# Shaping a minibinder against Staphylococcus FAD synthase

The starting design is a helical minibinder of 69 residues that lays its second helix across FAD synthase from Staphylococcus, with its first helix alongside. All structures here are computed, and every outcome rests on a predicted interface rather than a measured affinity.

Target: MKVIEVTHPIQSKQYITEDVAMAFGFFDGMHKGHDKVFDILNEIAEARSLKKAVMTFDPHPSVVLNPKRKRTTYLTPLSDKIEKISQHDIDYCIVVNFSSRFANVSVEDFVENYIIKNNVKEVIAGFDFTFGKFGKGNMTVLQEYDAFNTTIVSKQEIENEKISTTSIRQDLINGELQKRMML

Starting binder: MSMAEELRENFLELLKEAEENGEDPEDVPFIFQFALTMMWNRHGDEDMTKEEFENLVEFVEKKFEELEQ

A model of the two together, with the target as the first chain:
Amino acid sequence: MKVIEVTHPIQSKQYITEDVAMAFGFFDGMHKGHDKVFDILNEIAEARSLKKAVMTFDPHPSVVLNPKRKRTTYLTPLSDKIEKISQHDIDYCIVVNFSSRFANVSVEDFVENYIIKNNVKEVIAGFDFTFGKFGKGNMTVLQEYDAFNTTIVSKQEIENEKISTTSIRQDLINGELQKRMML
Amino acid sequence: MSMAEELRENFLELLKEAEENGEDPEDVPFIFQFALTMMWNRHGDEDMTKEEFENLVEFVEKKFEELEQ
């Protein structure tokens, strides 16, 4: 897996030059619901003979919602997240540094510079994927573009996978407290 | 205290910390509104009502406008 670390603005040498199917997400916690996103990515990439890519973000912007707290705001170190992503047979992993400059990127500029210019032909993400200035970018907006196909993984599909994992029960107790305080 | 009230207090605390640390407080509303919208997109009305969410977003936006001046 090739890891590409990006600080906005993305540089011309950092673009993926092959046609890809790309999964988008913050992938915080790396739970079984995220495996559904990767399974769909793999199915689509195989069906269309595309390389497989993931775009993820670090740090998670929700940390600002509870700025002074506690290990409950730490879910997955970036290195552990990258390692877990690599286990899904991914060709490219783009890690975007989540800065105020990146948070200020318009919806249209995100699509042009982070999707289209990366040769993304298939976009796969969870129903809650959020991007662009003030978080105004969502999966419905992506469906309006003709340059790529968009596949939304429903909340029900993600939640069903999470429920099937018994080893997460202890972390879920702590994670549910964190969700109430932060997200 | 409600989730919306806690989030509003946390936002104001971040603004205070940015000023105390000599940081640019204008970055706080950008990132906080993004994170708040992301939480809403994930959970909807599980944690707060739509009205509470919209009022909190409006509060953050007004603070950003004040900081721009």

The binder's F34 and M38 sit against the target's F26 and T130. To one side, binder L7, I31 and F32 cover target V64 and L65; to the other, binder N41 and R42 meet target D128. Swaps always refer to the binder, and each mutant is made from the running best and compared with it.

## 1. Positions 3, 39 and 47

What comes of M to F at position 3, M to H at position 39 and D to Y at position 47? The methionines touch target R180 and L183 respectively, while the loop aspartate has no steady partner.

The mutant is expected to be a stronger binder and becomes the running best. The pose shifts and H39 settles against target L65. Neither F3 nor Y47 holds a steady contact here, and no single swap can take the credit.

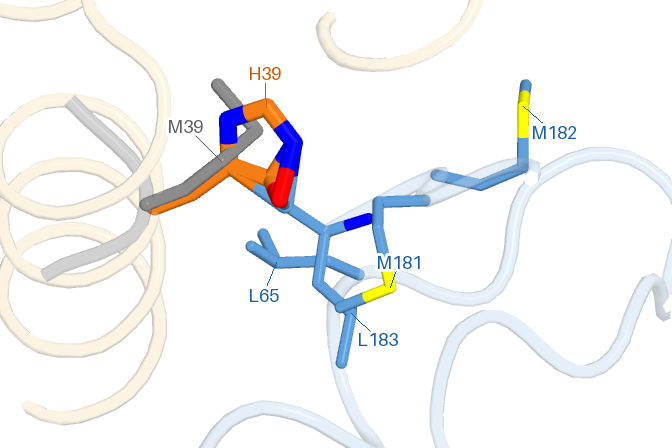
M to H at position 39 near target L65 and L183, with the old side chain gray, the new one orange and target residues blue. Only one of the repeated predictions is pictured each time, with dashes for its possible hydrogen bonds; the text follows the consensus of the predictions, so the two can differ.

## 2. Positions 10 and 42

How does the design respond to N to R at position 10 with R to H at position 42? The asparagine rests on target P67, and the arginine forms a salt bridge with target D128.

A stronger binder is predicted, so both swaps carry forward. R10 hydrogen-bonds to the target's V64 backbone and lies along L65 and P67, while H42 hydrogen-bonds to target D128. Arginine's long stem and polar tip plausibly suit this patch, though its effect is not isolated.

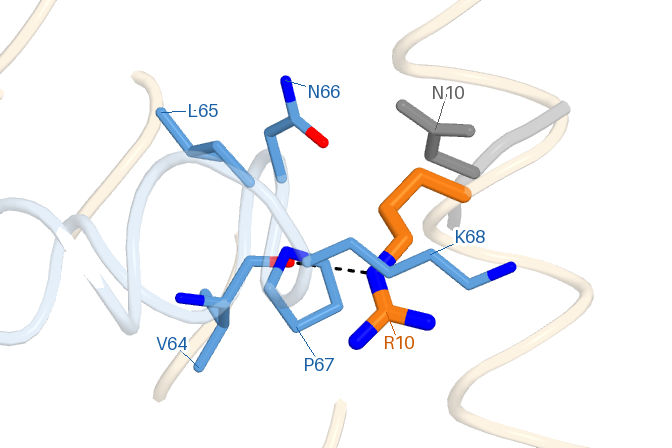
N to R at position 10, beside target V64, L65 and P67.

## 3. Position 38

What does M to N at position 38 do? This second-helix methionine nestles among target F26, H60, P61 and T130.

Expect a weaker binder; the swap is dropped. N38 hydrogen-bonds to target T130 but loses the other partners. A short polar group probably cannot replace the nonpolar bulk that fills this hollow.

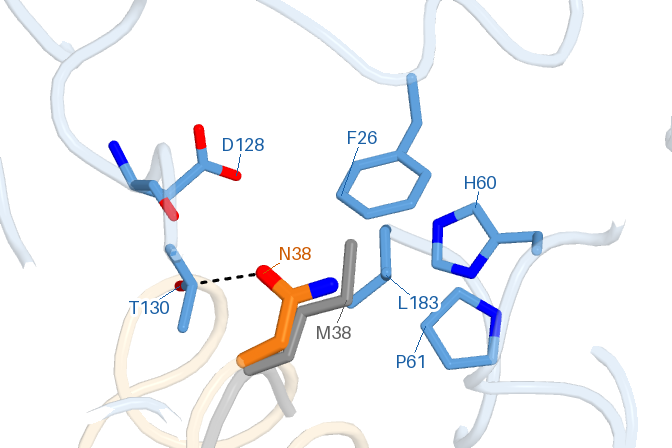
M to N at position 38, among target F26, H60, P61 and T130.

## 4. Position 41

And N to E at position 41? The asparagine lies against target D128 and hydrogen-bonds to target T130.

This mutant is expected to be a far weaker binder and is set aside. E41 still touches target D128, but the hydrogen bond is gone. Placing one negative charge against another likely adds to the cost.

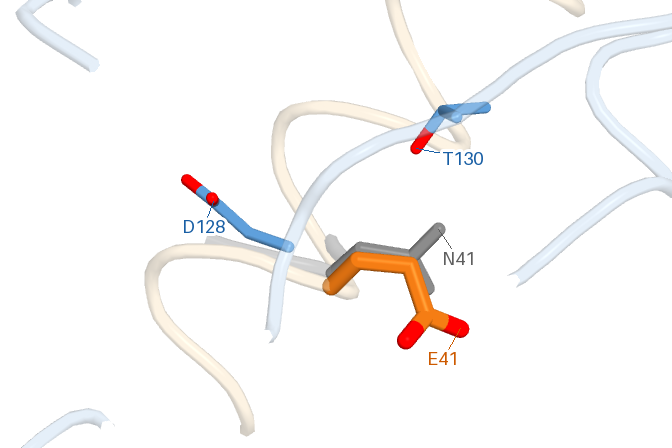
N to E at position 41, next to target D128 and T130.

## 5. Position 7

Does L to M at position 7 matter? This first-helix leucine leans on target L65.

Predicted binding is about the same, so leucine stays. M7 keeps the contact, suggesting that either nonpolar chain can cover the spot.

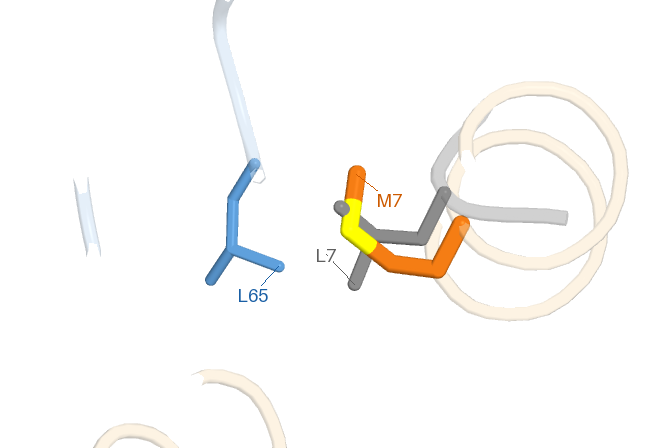
L to M at position 7, against target L65.

## 6. Position 37

What follows from T to L at position 37? The threonine hydrogen-bonds to the target's F134 backbone and sits against G135.

The prediction is a weaker binder, and threonine is retained. L37 still meets target G135 but has no hydroxyl to offer the backbone. That loss seems to outweigh gains elsewhere, including a salt bridge from binder E61 to target K136.

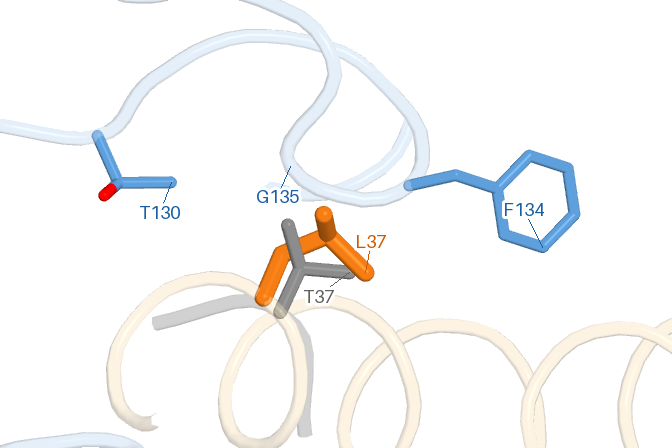
T to L at position 37, near target F134 and G135.

## 7. Position 30

How does F to L at position 30 fare? The ring, early in the second helix, contacts target N104, K133 and F134.

The result is expected to be a far stronger binder, and it takes over as the running best. L30 keeps those partners and adds target S100 and A103. A compact, branched chain probably fits between the target's helix and loop more snugly than a flat ring.

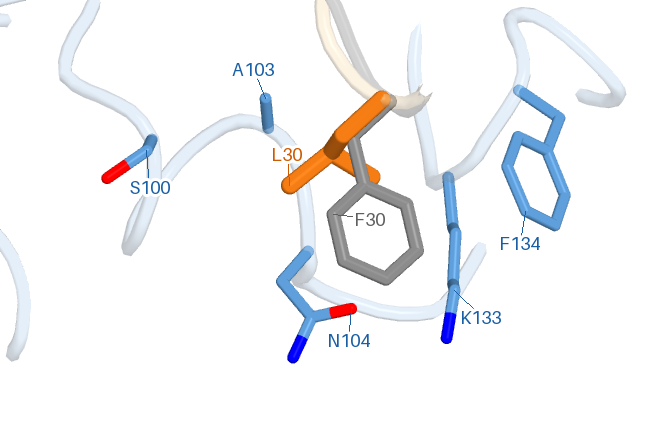
F to L at position 30, among target S100, A103, N104, K133 and F134.

## 8. Positions 6, 30 and 31

What happens with E to K at position 6, L to M at position 30 and I to V at position 31? The glutamate pairs with target R180, the leucine spans target S100 to F134, and the isoleucine touches target V64 and F98.

Together they give a weaker predicted binder and are discarded. K6 has no steady partner, M30 retains only target N104 and F134, and V31 loses target F98. Both the broken salt bridge and the thinner packing could contribute.

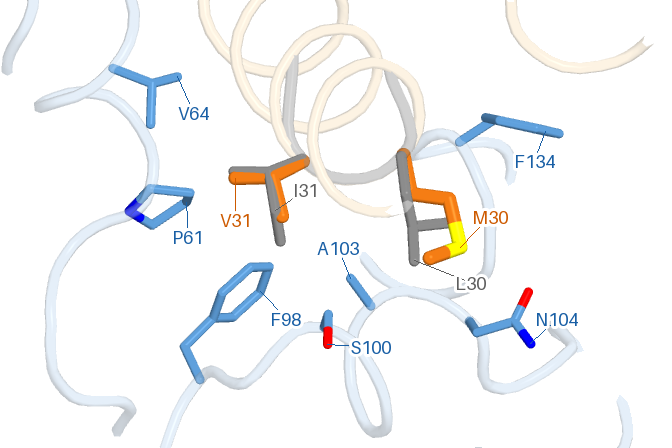
L to M at position 30 and I to V at position 31, near target V64, F98, N104 and F134.

## 9. Positions 30, 33 and 47

What about L to F at position 30, Q to E at position 33 and Y to V at position 47? The leucine and glutamine both touch target F134, and the tyrosine now lies on target K179 and R180.

A far weaker binder is expected, leaving the running best unchanged. E33 gains a salt bridge with target K136, but F30 misses target S100 and A103, and V47 has no steady contact. Mutant 7 points to the restored ring as a likely cause, though the other swaps may share the blame.

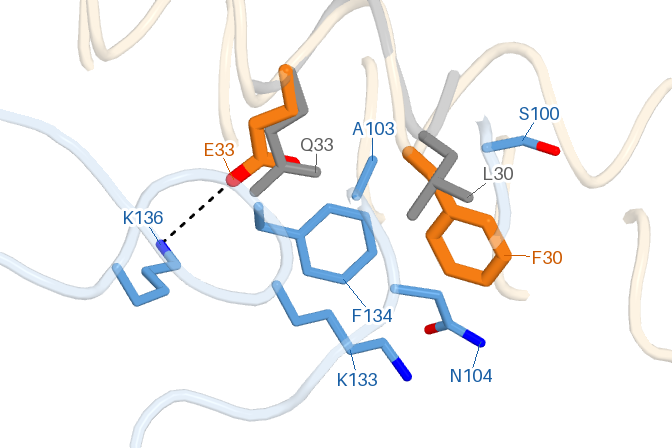
L to F at position 30 and Q to E at position 33, near target A103, F134 and K136.

## 10. Position 64

What is the effect of F to H at position 64? This third-helix ring meets target K133 and F134.

Predicted strength hardly moves, and phenylalanine remains. H64 keeps only target F134, so the lysine contact appears to add little.

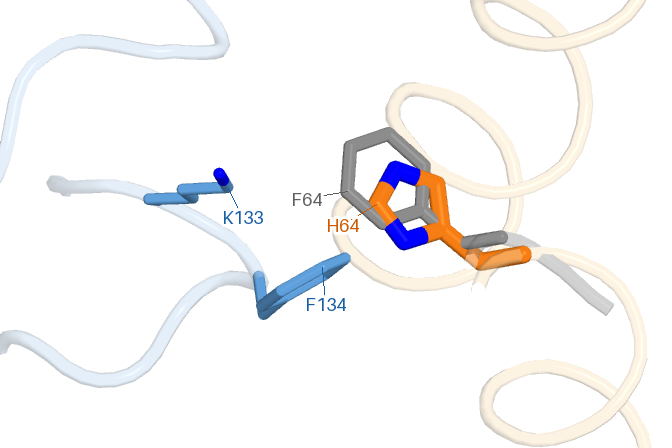
F to H at position 64, beside target K133 and F134.

## 11. Position 58

Does E to Q at position 58 change anything? This third-helix glutamate makes no lasting contact with the target.

The mutant is expected to be an equally strong binder and is not adopted. Q58 also stays clear of the target, probably leaving the charge here unimportant.

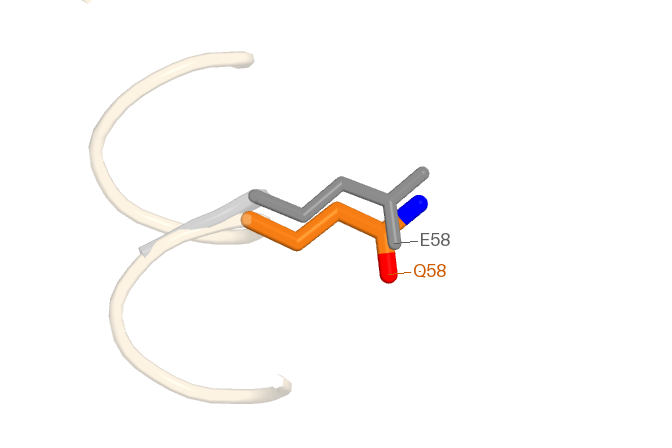
E to Q at position 58, with no target residue close enough to draw.

## 12. Position 31

Where does I to M at position 31 lead? The isoleucine bridges target V64 and F98.

Binding is predicted to stay much as it is, so isoleucine stays too. M31 gives up target V64 but keeps F98, which suggests some freedom in nonpolar shape here.

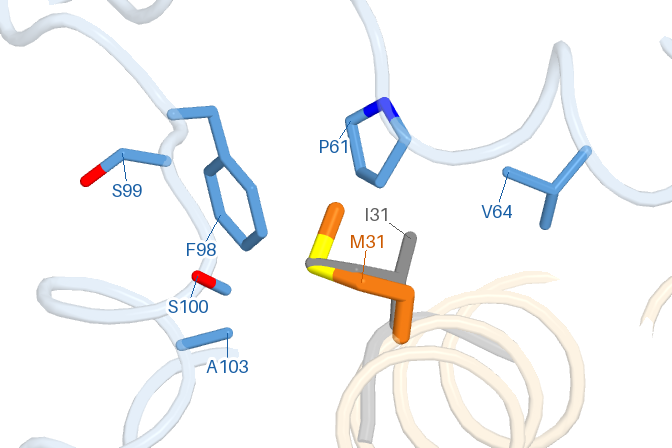
I to M at position 31, near target V64 and F98.

## 13. Positions 10, 32 and 36

What results from R to H at position 10, F to K at position 32 and L to F at position 36? All the old residues reach target L65, the leucine only just, and the arginine also hydrogen-bonds to the target's V64 backbone.

The mutant is expected to be a far weaker binder and goes no further. It cannot be placed on the target with confidence, so its contacts are unknown. Shortening the arginine or putting a charge beside a nonpolar patch might be responsible.

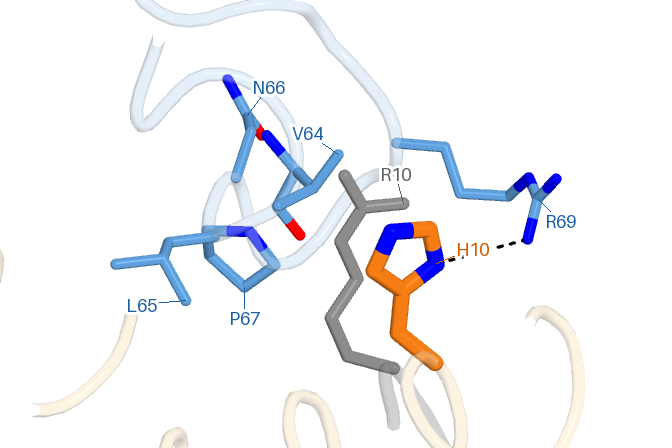
R to H at position 10, near target V64, L65 and P67.

## 14. Positions 42, 46 and 61

How do H to R at position 42, E to A at position 46 and E to Q at position 61 play out? The histidine hydrogen-bonds to target D128, E46 grazes target K155, and E61 pairs with target K136.

Expected binding is essentially unchanged, and the running best stands. R42 forms a salt bridge with target D128 but sits near the like charge of target K162. A46 makes no steady contact, and Q61 rests on target F134. Gains and losses may cancel.

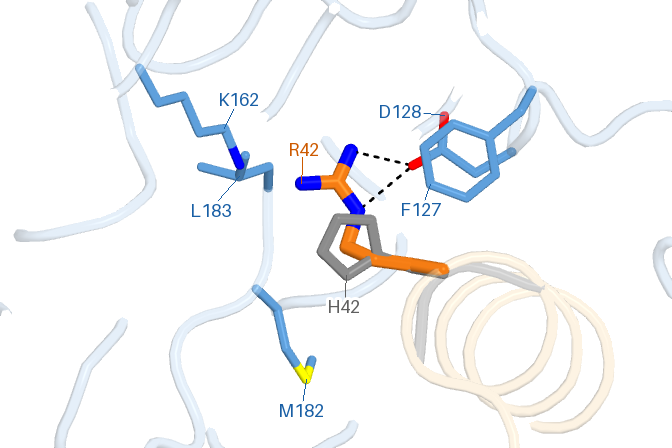
H to R at position 42, near target D128 and K162.

## 15. Positions 32, 35 and 43

What do F to I at position 32, A to M at position 35 and H to G at position 43 bring? The phenylalanine and alanine lie on target L65, and the histidine hydrogen-bonds to the target's K179 backbone.

The predicted binder is far weaker, and none of the swaps is kept. The pose shifts: I32 stays on target L65, M35 meets target P61, S62 and L172, and G43 loses the hydrogen bond. Extra bulk at position 35 may push the helix out of place, but it is not tested alone.

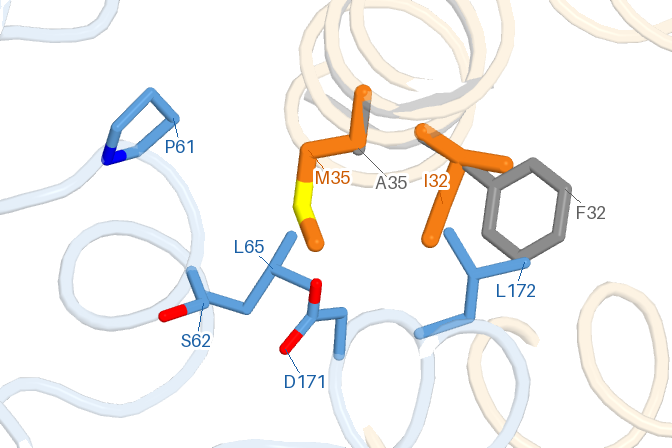
A to M at position 35 and F to I at position 32, with the old binder laid onto the new pose near target P61, S62, L65 and L172.

## 16. Positions 32 and 41

What of F to L at position 32 with N to D at position 41? The ring covers target L65, and the asparagine meets target D128 and T130.

This pair is expected to make a weaker binder and is left behind. L32 touches target V64 and L65, while D41 keeps the hydrogen bond to target T130 but loses D128. As in mutant 4, charge repulsion is plausible, although the leucine may also contribute.

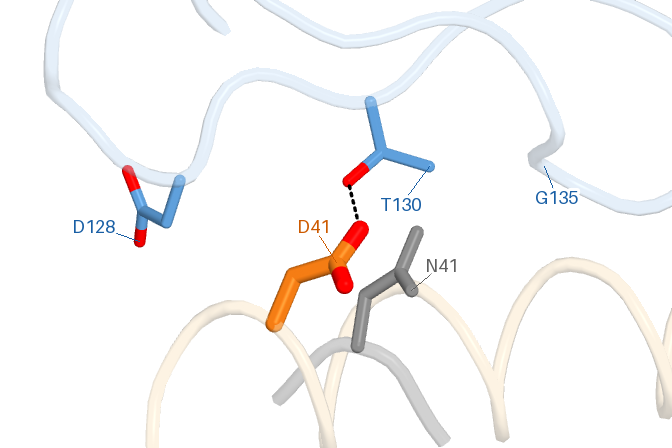
N to D at position 41, beside target D128 and T130.

## 17. Position 33

What does Q to G at position 33 produce? This second-helix glutamine lies against target F134.

The mutant is expected to be a stronger binder and becomes the running best. G33 scarcely reaches target F134, while binder E61 now rests on that ring. Removing the side chain may make room, though glycine usually destabilizes helices and the contacts do not fully explain the gain.

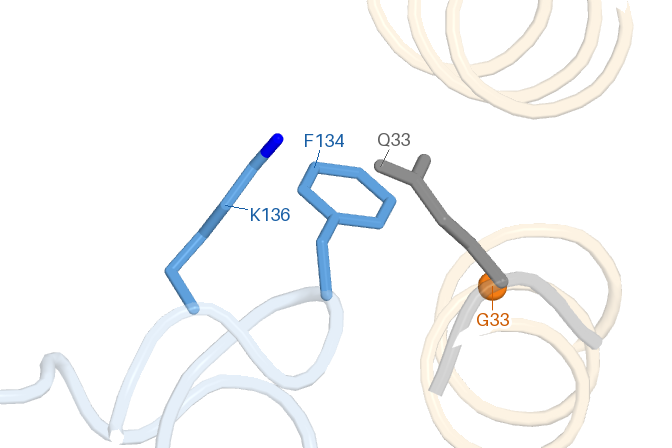
Q to G at position 33, near target F134 and K136.

## What the target wants

Mutant 17 is the overall best, expected to be a far stronger binder than the start, with a confidently predicted interface. It carries F3, R10, L30, G33, H39, H42 and Y47.

Final binder: MSFAEELRERFLELLKEAEENGEDPEDVPLIFGFALTMHWNHHGDEYMTKEEFENLVEFVEKKFEELEQ

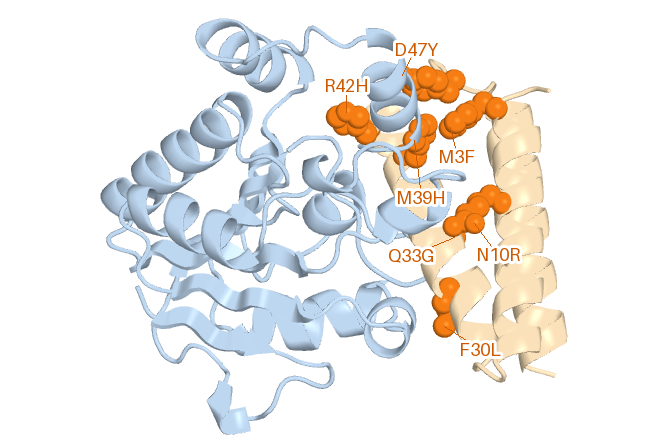
The final complex, with the target pale blue, the binder pale orange and side chains that differ from the start as orange spheres.

The predictions favor a nonpolar core on the binder's second helix: leucine at position 30, methionine at 38 and, though never varied, phenylalanine at 34. They also favor neutral hydrogen-bonding residues beside it, with threonine at 37 for the target's F134 backbone and asparagine at 41 for target T130. Glycine is preferred to glutamine at 33.

Around target V64 and L65, the favored designs have arginine at binder position 10, phenylalanine at 32 and a small residue at 35, all judged only in combined swaps. Positions 7, 31, 58 and 64 tolerate the conservative changes tried, and both histidine and arginine at 42 can engage target D128.

The predictions argue against a phenylalanine ring at 30, a short polar chain at 38, losing the hydroxyl at 37 and placing an acid at 41 beside target D128.